User: The target is the DNA binding domain, excisionase family, from Mycobacteriaceae.

Target sequence: MSENDMVTEQLADTVDESPLHTVPEPPRLYTMEEAADRLRVSREYLYRLRKSGDLIVVKFGRRVLVESAEIDRVIAAARTAA

Starting minibinder: SEDAVVDFLRLLEENGADADKFRDIAELLSENYSEVQGSGGFGDLLNDLAQAIIYYARNGDKAEAFDRIIRVVEKYDLSDDVAEHFIDLLD

The predicted pose of the binder on its target:
Amino acid sequence: MSENDMVTEQLADTVDESPLHTVPEPPRLYTMEEAADRLRVSREYLYRLRKSGDLIVVKFGRRVLVESAEIDRVIAAARTAA
Amino acid sequence: SEDAVVDFLRLLEENGADADKFRDIAELLSENYSEVQGSGGFGDLLNDLAQAIIYYARNGDKAEAFDRIIRVVEKYDLSDDVAEHFIDLLD
Repeated sequence: MSENDMVTEQLADTVDESPLHTVPEPPRLYTMEEAADRLRVSREYLYRLRKSGDLIVVKFGRRVLVESAEIDRVIAAARTAA
Repeated sequence: SEDAVVDFLRLLEENGADADKFRDIAELLSENYSEVQGSGGFGDLLNDLAQAIIYYARNGDKAEAFDRIIRVVEKYDLSDDVAEHFIDLLD
């Protein structure tokens, strides 16, 4: 009995490949302009939120971007603050 | 580039803006972006900024003035952090 008789089953079960479960989604990132548009506010308002710490951004070099999850969080926080 | 800063501050004063308020940002830009590429270079950068600041001084529309400043930041490929400095300066 050799070690080779288990290879087929291990290879077949190496990845949980449900297509609905394993499809990676890239992070959704918006420019400040796109985020302002989506929130229906001015870019000035968003930069003010960033400065006060109420908007957390991602920086790639000189550019500032906003994750889609952060937009959702800002909306939720705004409901709480009112 | 020092001449551009002097001209910028004079233009602000002549048009009713508080030039002293913008001296530090103009000096920071001169130190970090004096070799900026584009039509007219650093002088045009400062002239475009002055136009946005004078617009604010005349109209009081902070959101539009800031939007104009953002367009300058994009046009000359400045860091987005430069735009954040103007949040306090336009208050």

Expert: All structures and binding outcomes here are computed predictions, not measurements.

User: The first mutant changes the binder's Ala83 to Leu. In helix 5, the alanine packs on the target's Tyr47. Is this an improvement?

Expert: No, it's a predicted step backward. No reliable pose emerges, perhaps because leucine is too bulky for the space beside Tyr47.

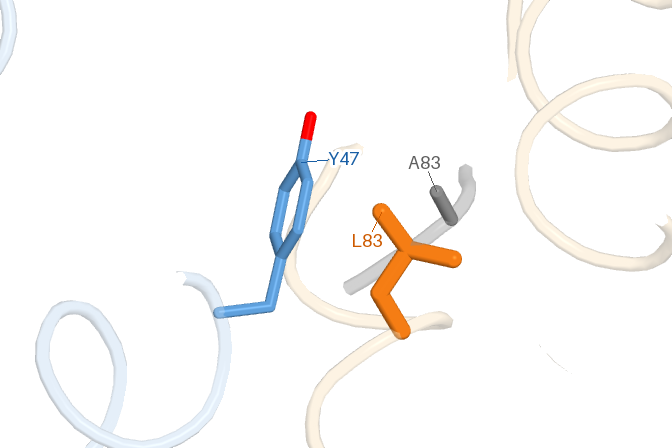
Ala83 to Leu beside the target's Tyr47, with the old side chain gray, the new one orange and target residues blue. Each close-up shows one of several predicted models, with close polar atoms joined by dashes; only those that persist from model to model count as bonds in the text.

User: Take Asp77 to Ala. This loop aspartate forms salt bridges with the target's Arg62 and Arg63, plus a backbone hydrogen bond to Arg62. Where does the mutant land?

Expert: Below the starting design in predicted binding. Its placement is uncertain, and removing the charge that pairs with both arginines is the likely cost.

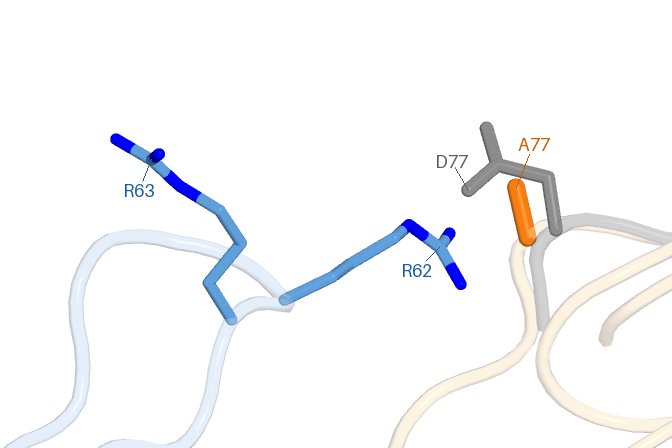
Asp77 to Ala with the target's Arg62 and Arg63.

User: Consider Glu84 to Trp, Ile87 to Gly and Asp91 to Glu. On the target, Glu84 pairs with Arg50 and touches Lys51, Ile87 contacts Tyr47, Arg48 and Lys51, and Asp91 pairs with Arg48. Tell me whether binding changes.

Expert: It seems to: predicted binding weakens sharply, with no dependable pose. Glycine may loosen helix 5, but no single edit can be blamed.

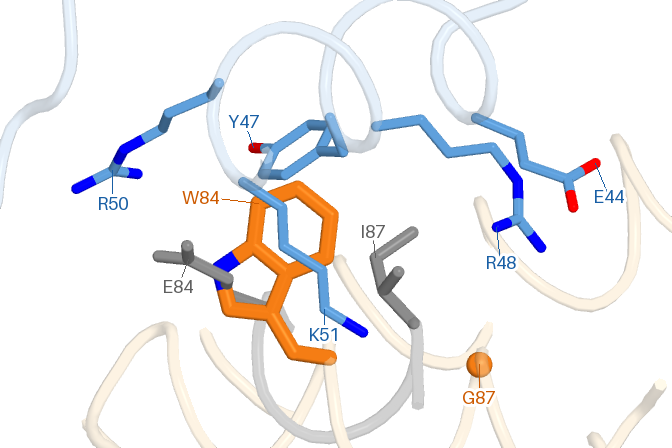
Glu84 to Trp and Ile87 to Gly with the target's Tyr47, Arg48, Arg50 and Lys51.

User: Would Glu84 to Met, replacing that partner of the target's Arg50 and Lys51, help or hurt?

Expert: Help greatly, by prediction, so this becomes the working design. Methionine packs on the target's Tyr47, Arg50 and Lys51, probably suiting the ring and the hydrocarbon stems of the basic residues. The binder's Asp80 now pairs with Arg50 and both touches and hydrogen-bonds to Tyr47, though the preceding loop loses some contacts with the target's Arg62 and Arg63.

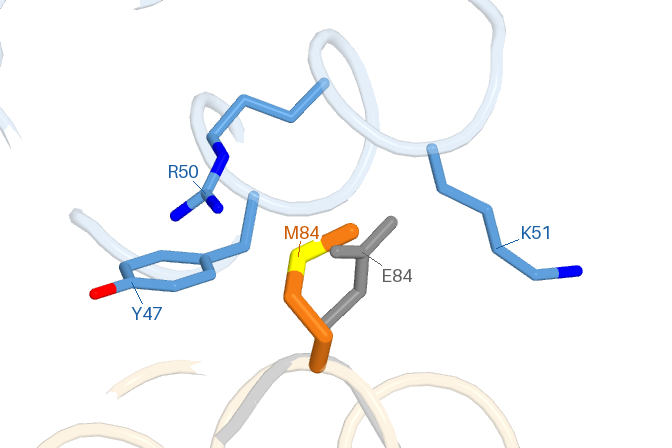
Glu84 to Met with the target's Tyr47, Arg50 and Lys51.

User: Take Phe66 to Trp, Met84 to Ile and Asp91 to Tyr. Phe66, in helix 4, rests on the target's Arg43, Glu44 and Tyr47, Met84 has the contacts just described, and Asp91 grazes the target's Arg48. Is this an improvement?

Expert: No, it's a large predicted step backward, and the complex is uncertain. Bulkier or branched side chains may disturb the packing around Tyr47, but the edits can't be separated.

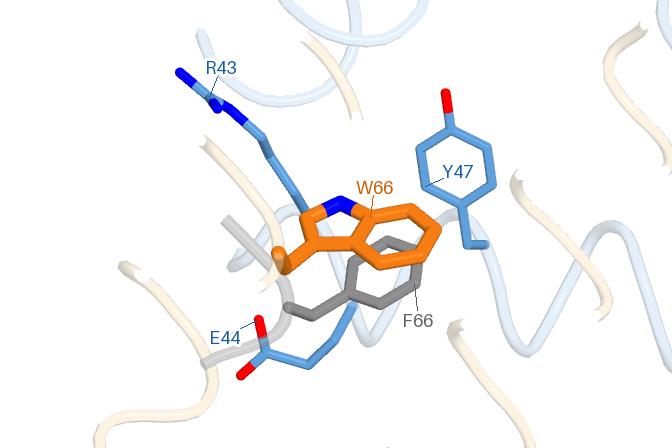
Phe66 to Trp with the target's Arg43, Glu44 and Tyr47.

User: Consider Val6 to Ala in helix 1, Val73 to Ile in helix 4 and Ser79 to Asp in the loop. None of these currently has a steady target contact. Where does the mutant land?

Expert: Above the working design in predicted binding, so all three carry forward. Asp79 forms a salt bridge with the target's Lys59 and lies against Arg62, Ile73 brushes Arg63, and Ala6 makes no lasting contact. The binder's Asp77 and Leu78 regain bonds to Arg63, and Asp80 has a backbone bond with Arg62 again. An extra acid plausibly suits this basic patch, though its share isn't isolated.

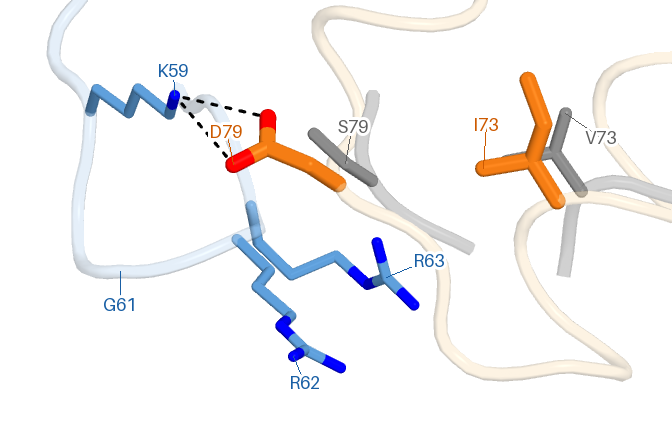
Ser79 to Asp and Val73 to Ile with the target's Lys59, Arg62 and Arg63.

User: Take Lys62 to Arg, Leu78 to Arg and Asp80 to Thr. The binder's Lys62 sits near the target's Arg48, and Leu78 makes a backbone bond to Arg63. Asp80, in helix 5, engages the target's Tyr47, Arg50, Arg62 and Val64. Tell me whether binding changes.

Expert: It seems to: predicted binding falls steeply, leaving no trustworthy pose. Together, the edits add positive charge and remove negative charge, probably a poor match for this basic surface.

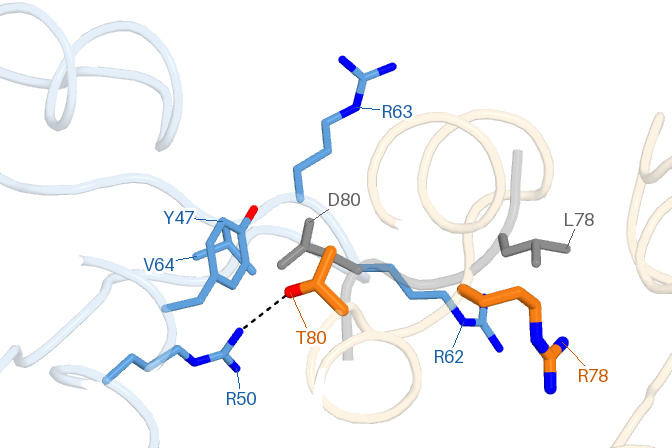
Asp80 to Thr and Leu78 to Arg with the target's Tyr47, Arg50, Arg62, Arg63 and Val64.

User: Asp81, in helix 5, pairs with the target's Arg50 and Lys59. Would Asp81 to Glu help or hurt?

Expert: Neither, really, in the prediction, so Asp81 stays. Glutamate loses Lys59 but keeps the Arg50 salt bridge, which may be enough.

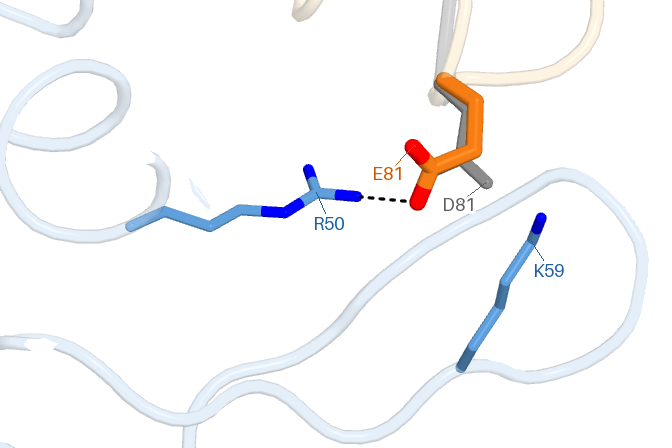
Asp81 to Glu with the target's Arg50 and Lys59.

User: Met84 currently packs on the target's Arg50 and Lys51. Is Met84 to Arg an improvement?

Expert: No, predicted binding takes a step backward. Arginine holds no steady contact, likely because those two positive neighbors repel it.

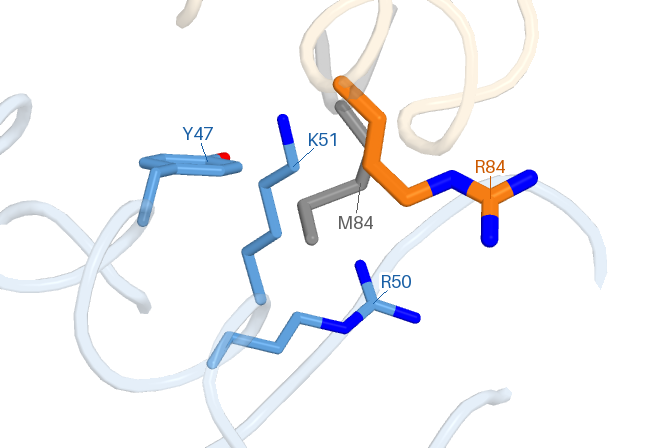
Met84 to Arg with the target's Tyr47, Arg50 and Lys51.

User: Asp80 hydrogen-bonds to the target's Tyr47, packs on Tyr47 and Val64, pairs with Arg50 and shares a backbone bond with Arg62. Where does Asp80 to Gly land?

Expert: Far below the working design, by prediction. Only the backbone bond survives at this position. The binder's Leu78 also loses its bond to the target's Arg63, and Ile87 leaves Tyr47, suggesting that the aspartate steadies a wider area.

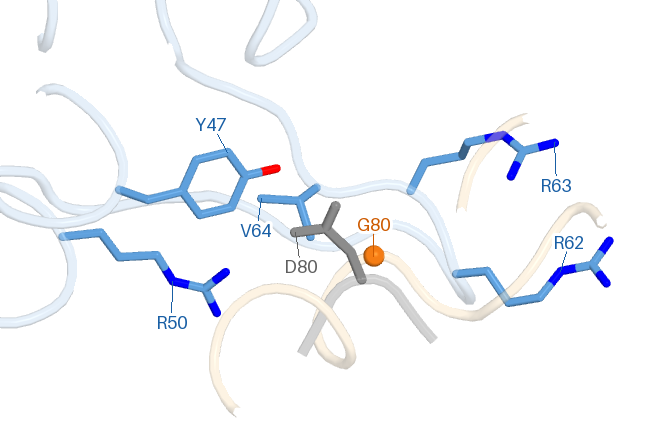
Asp80 to Gly with the target's Tyr47, Arg50, Arg62 and Val64.

User: Ile87 packs on the target's Glu44, Tyr47, Arg48 and Lys51, with a backbone bond to Arg48. Tell me whether Ile87 to Glu affects binding.

Expert: It doesn't appear to in the prediction, and Ile87 stays. Glutamate packs only on Arg48 and sits near the like-charged Glu44. These contacts don't explain why it is tolerated.

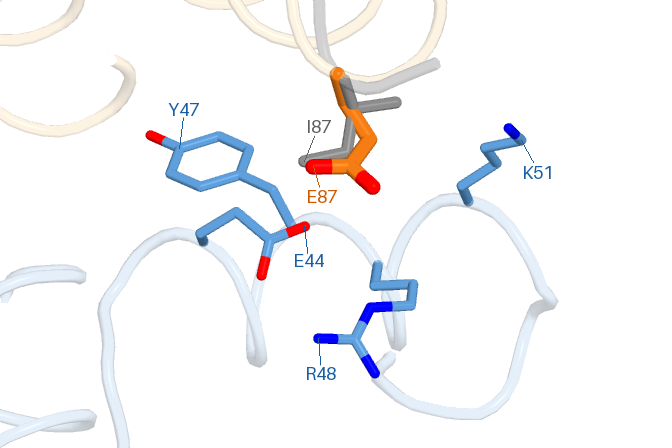
Ile87 to Glu with the target's Glu44, Tyr47, Arg48 and Lys51.

User: Consider Ile70 to Asp, Ile73 to Asp and Asp79 to Gln. On the target, Ile70 of helix 4 contacts Arg43 and Tyr47, Ile73 skims Arg63, and Asp79 meets Lys59 and Arg62. Would they help or hurt?

Expert: Hurt badly, by prediction, with no convincing pose. Two aspartates could destabilize helix 4, and glutamine cannot form a salt bridge, but their individual effects are unknown.

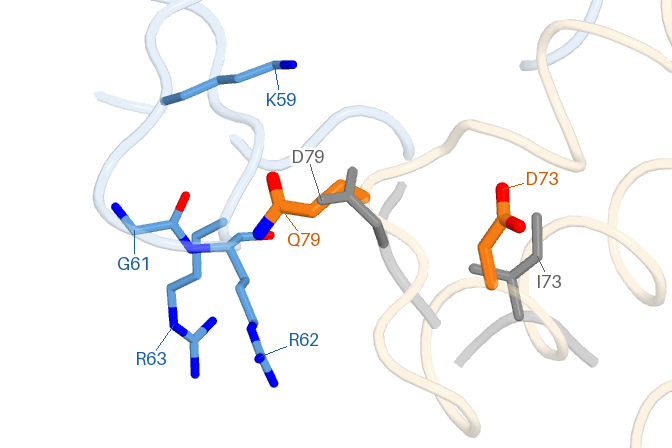
Asp79 to Gln and Ile73 to Asp with the target's Lys59, Arg62 and Arg63.

User: Is Asp80 to Ser an improvement, at the position touching the target's Tyr47, Arg50, Arg62 and Val64?

Expert: No, it's a predicted step backward. Serine hydrogen-bonds to the backbone of Arg62 and touches Val64, but loses Tyr47 and Arg50. That partial replacement may be why it costs less than glycine.

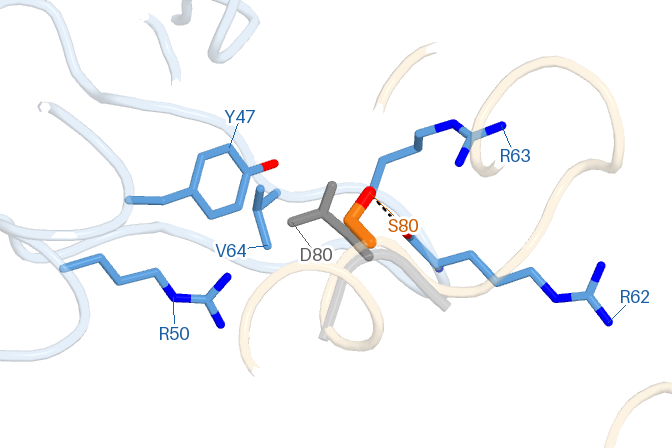
Asp80 to Ser with the target's Tyr47, Arg50, Arg62 and Val64.

User: Asp79 pairs with the target's Lys59 and rests on Arg62. Where does Asp79 to Lys land?

Expert: Below the working design in predicted binding. Lysine still touches Arg62, but the salt bridge goes, as do neighboring bonds to the target's Arg62 and Arg63. The loop probably sits less well without the Lys59 pairing.

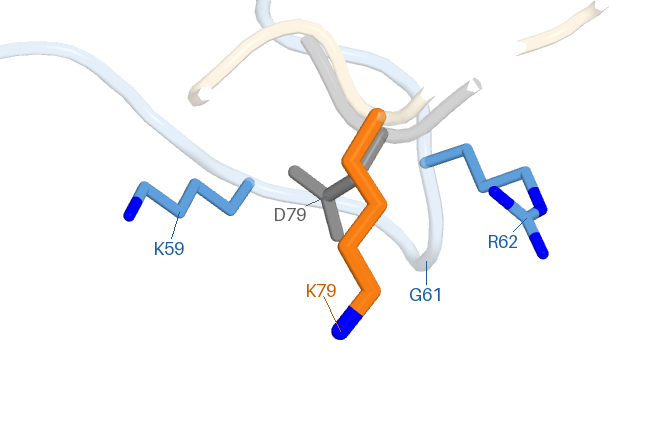
Asp79 to Lys with the target's Lys59 and Arg62.

User: Tell me whether Asp79 to Glu, at that same contact with the target's Lys59 and Arg62, affects binding.

Expert: It seems to: predicted binding weakens greatly. Glutamate pairs with Arg62 instead of Lys59, and the binder's Leu78 and Asp80 lose their backbone bonds to the target. Since it fares worse than lysine, charge alone is no explanation, and aspartate's short reach probably matters.

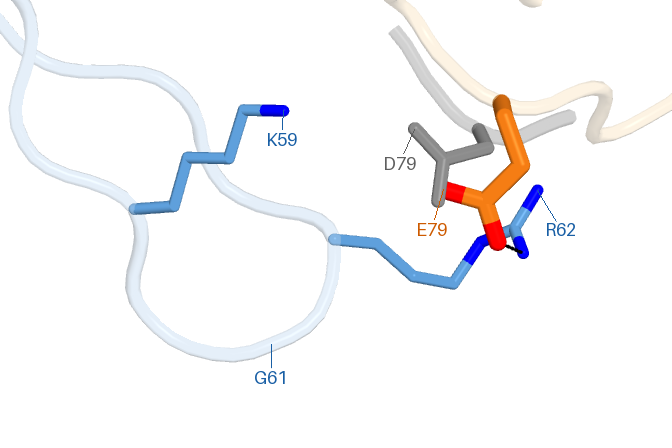
Asp79 to Glu with the target's Lys59 and Arg62.

User: The binder's Glu35 lies in a loop with no steady target contact. Would Glu35 to Arg help or hurt?

Expert: Neither, really, by prediction, so Glu35 stays. Arginine makes no lasting contact either, and is presumably too distant to matter.

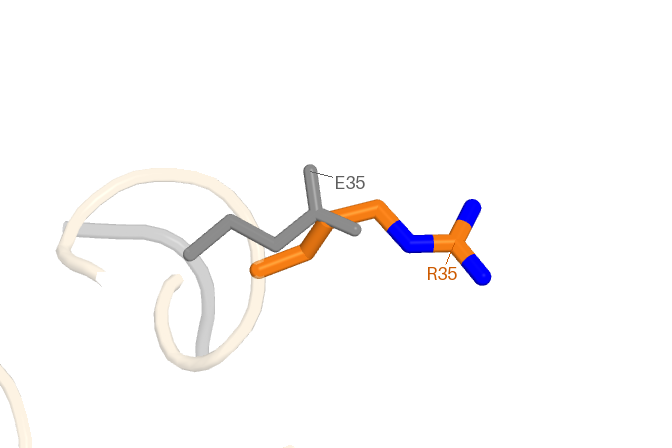
Glu35 to Arg, with no target residue near enough to draw.

User: Ile70 packs on the target's Arg43 and Tyr47. Is Ile70 to Ala an improvement?

Expert: Yes, a predicted improvement, making this the working design. Alanine touches only Arg43, and the binder's Glu74 comes near the target's like-charged Glu33. These contacts don't explain the gain, though a smaller side chain might relieve crowding.

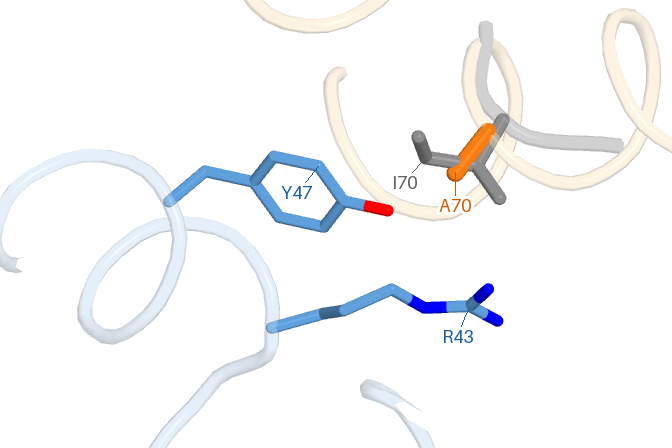
Ile70 to Ala with the target's Arg43 and Tyr47.

User: Which design is best overall?

Expert: This one, carrying Val6 to Ala, Ile70 to Ala, Val73 to Ile, Ser79 to Asp and Glu84 to Met. It is predicted to bind far better than the start, with a confidently modelled interface.

Final sequence: SEDAVADFLRLLEENGADADKFRDIAELLSENYSEVQGSGGFGDLLNDLAQAIIYYARNGDKAEAFDRIARVIEKYDLDDDVAMHFIDLLD

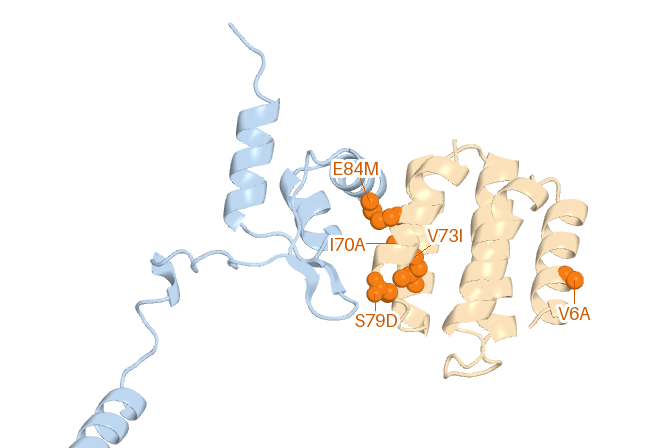
The final complex, with the target pale blue, the binder pale orange and side chains that differ from the start as orange spheres.

User: What does this target want from a binder?

Expert: The predictions favor an acidic loop and helix start facing the target's Arg50, Lys59, Arg62 and Arg63. Aspartate does best among the residues tried at binder positions 77, 79 and 80, while 81 accepts either acid.

Around the target's Tyr47, they favor modest nonpolar side chains: methionine at binder position 84 and alanine at 70 and 83. The binder's Phe66 packs there too, while Asp67 and Glu74 pair with the target's Arg43, though none of these three is tested alone. Position 87 tolerates isoleucine or glutamate.

The predictions argue against positive charge at 79 or 84, a longer acid at 79, extra bulk at 83, and stripping the carboxylate from 77 or 80.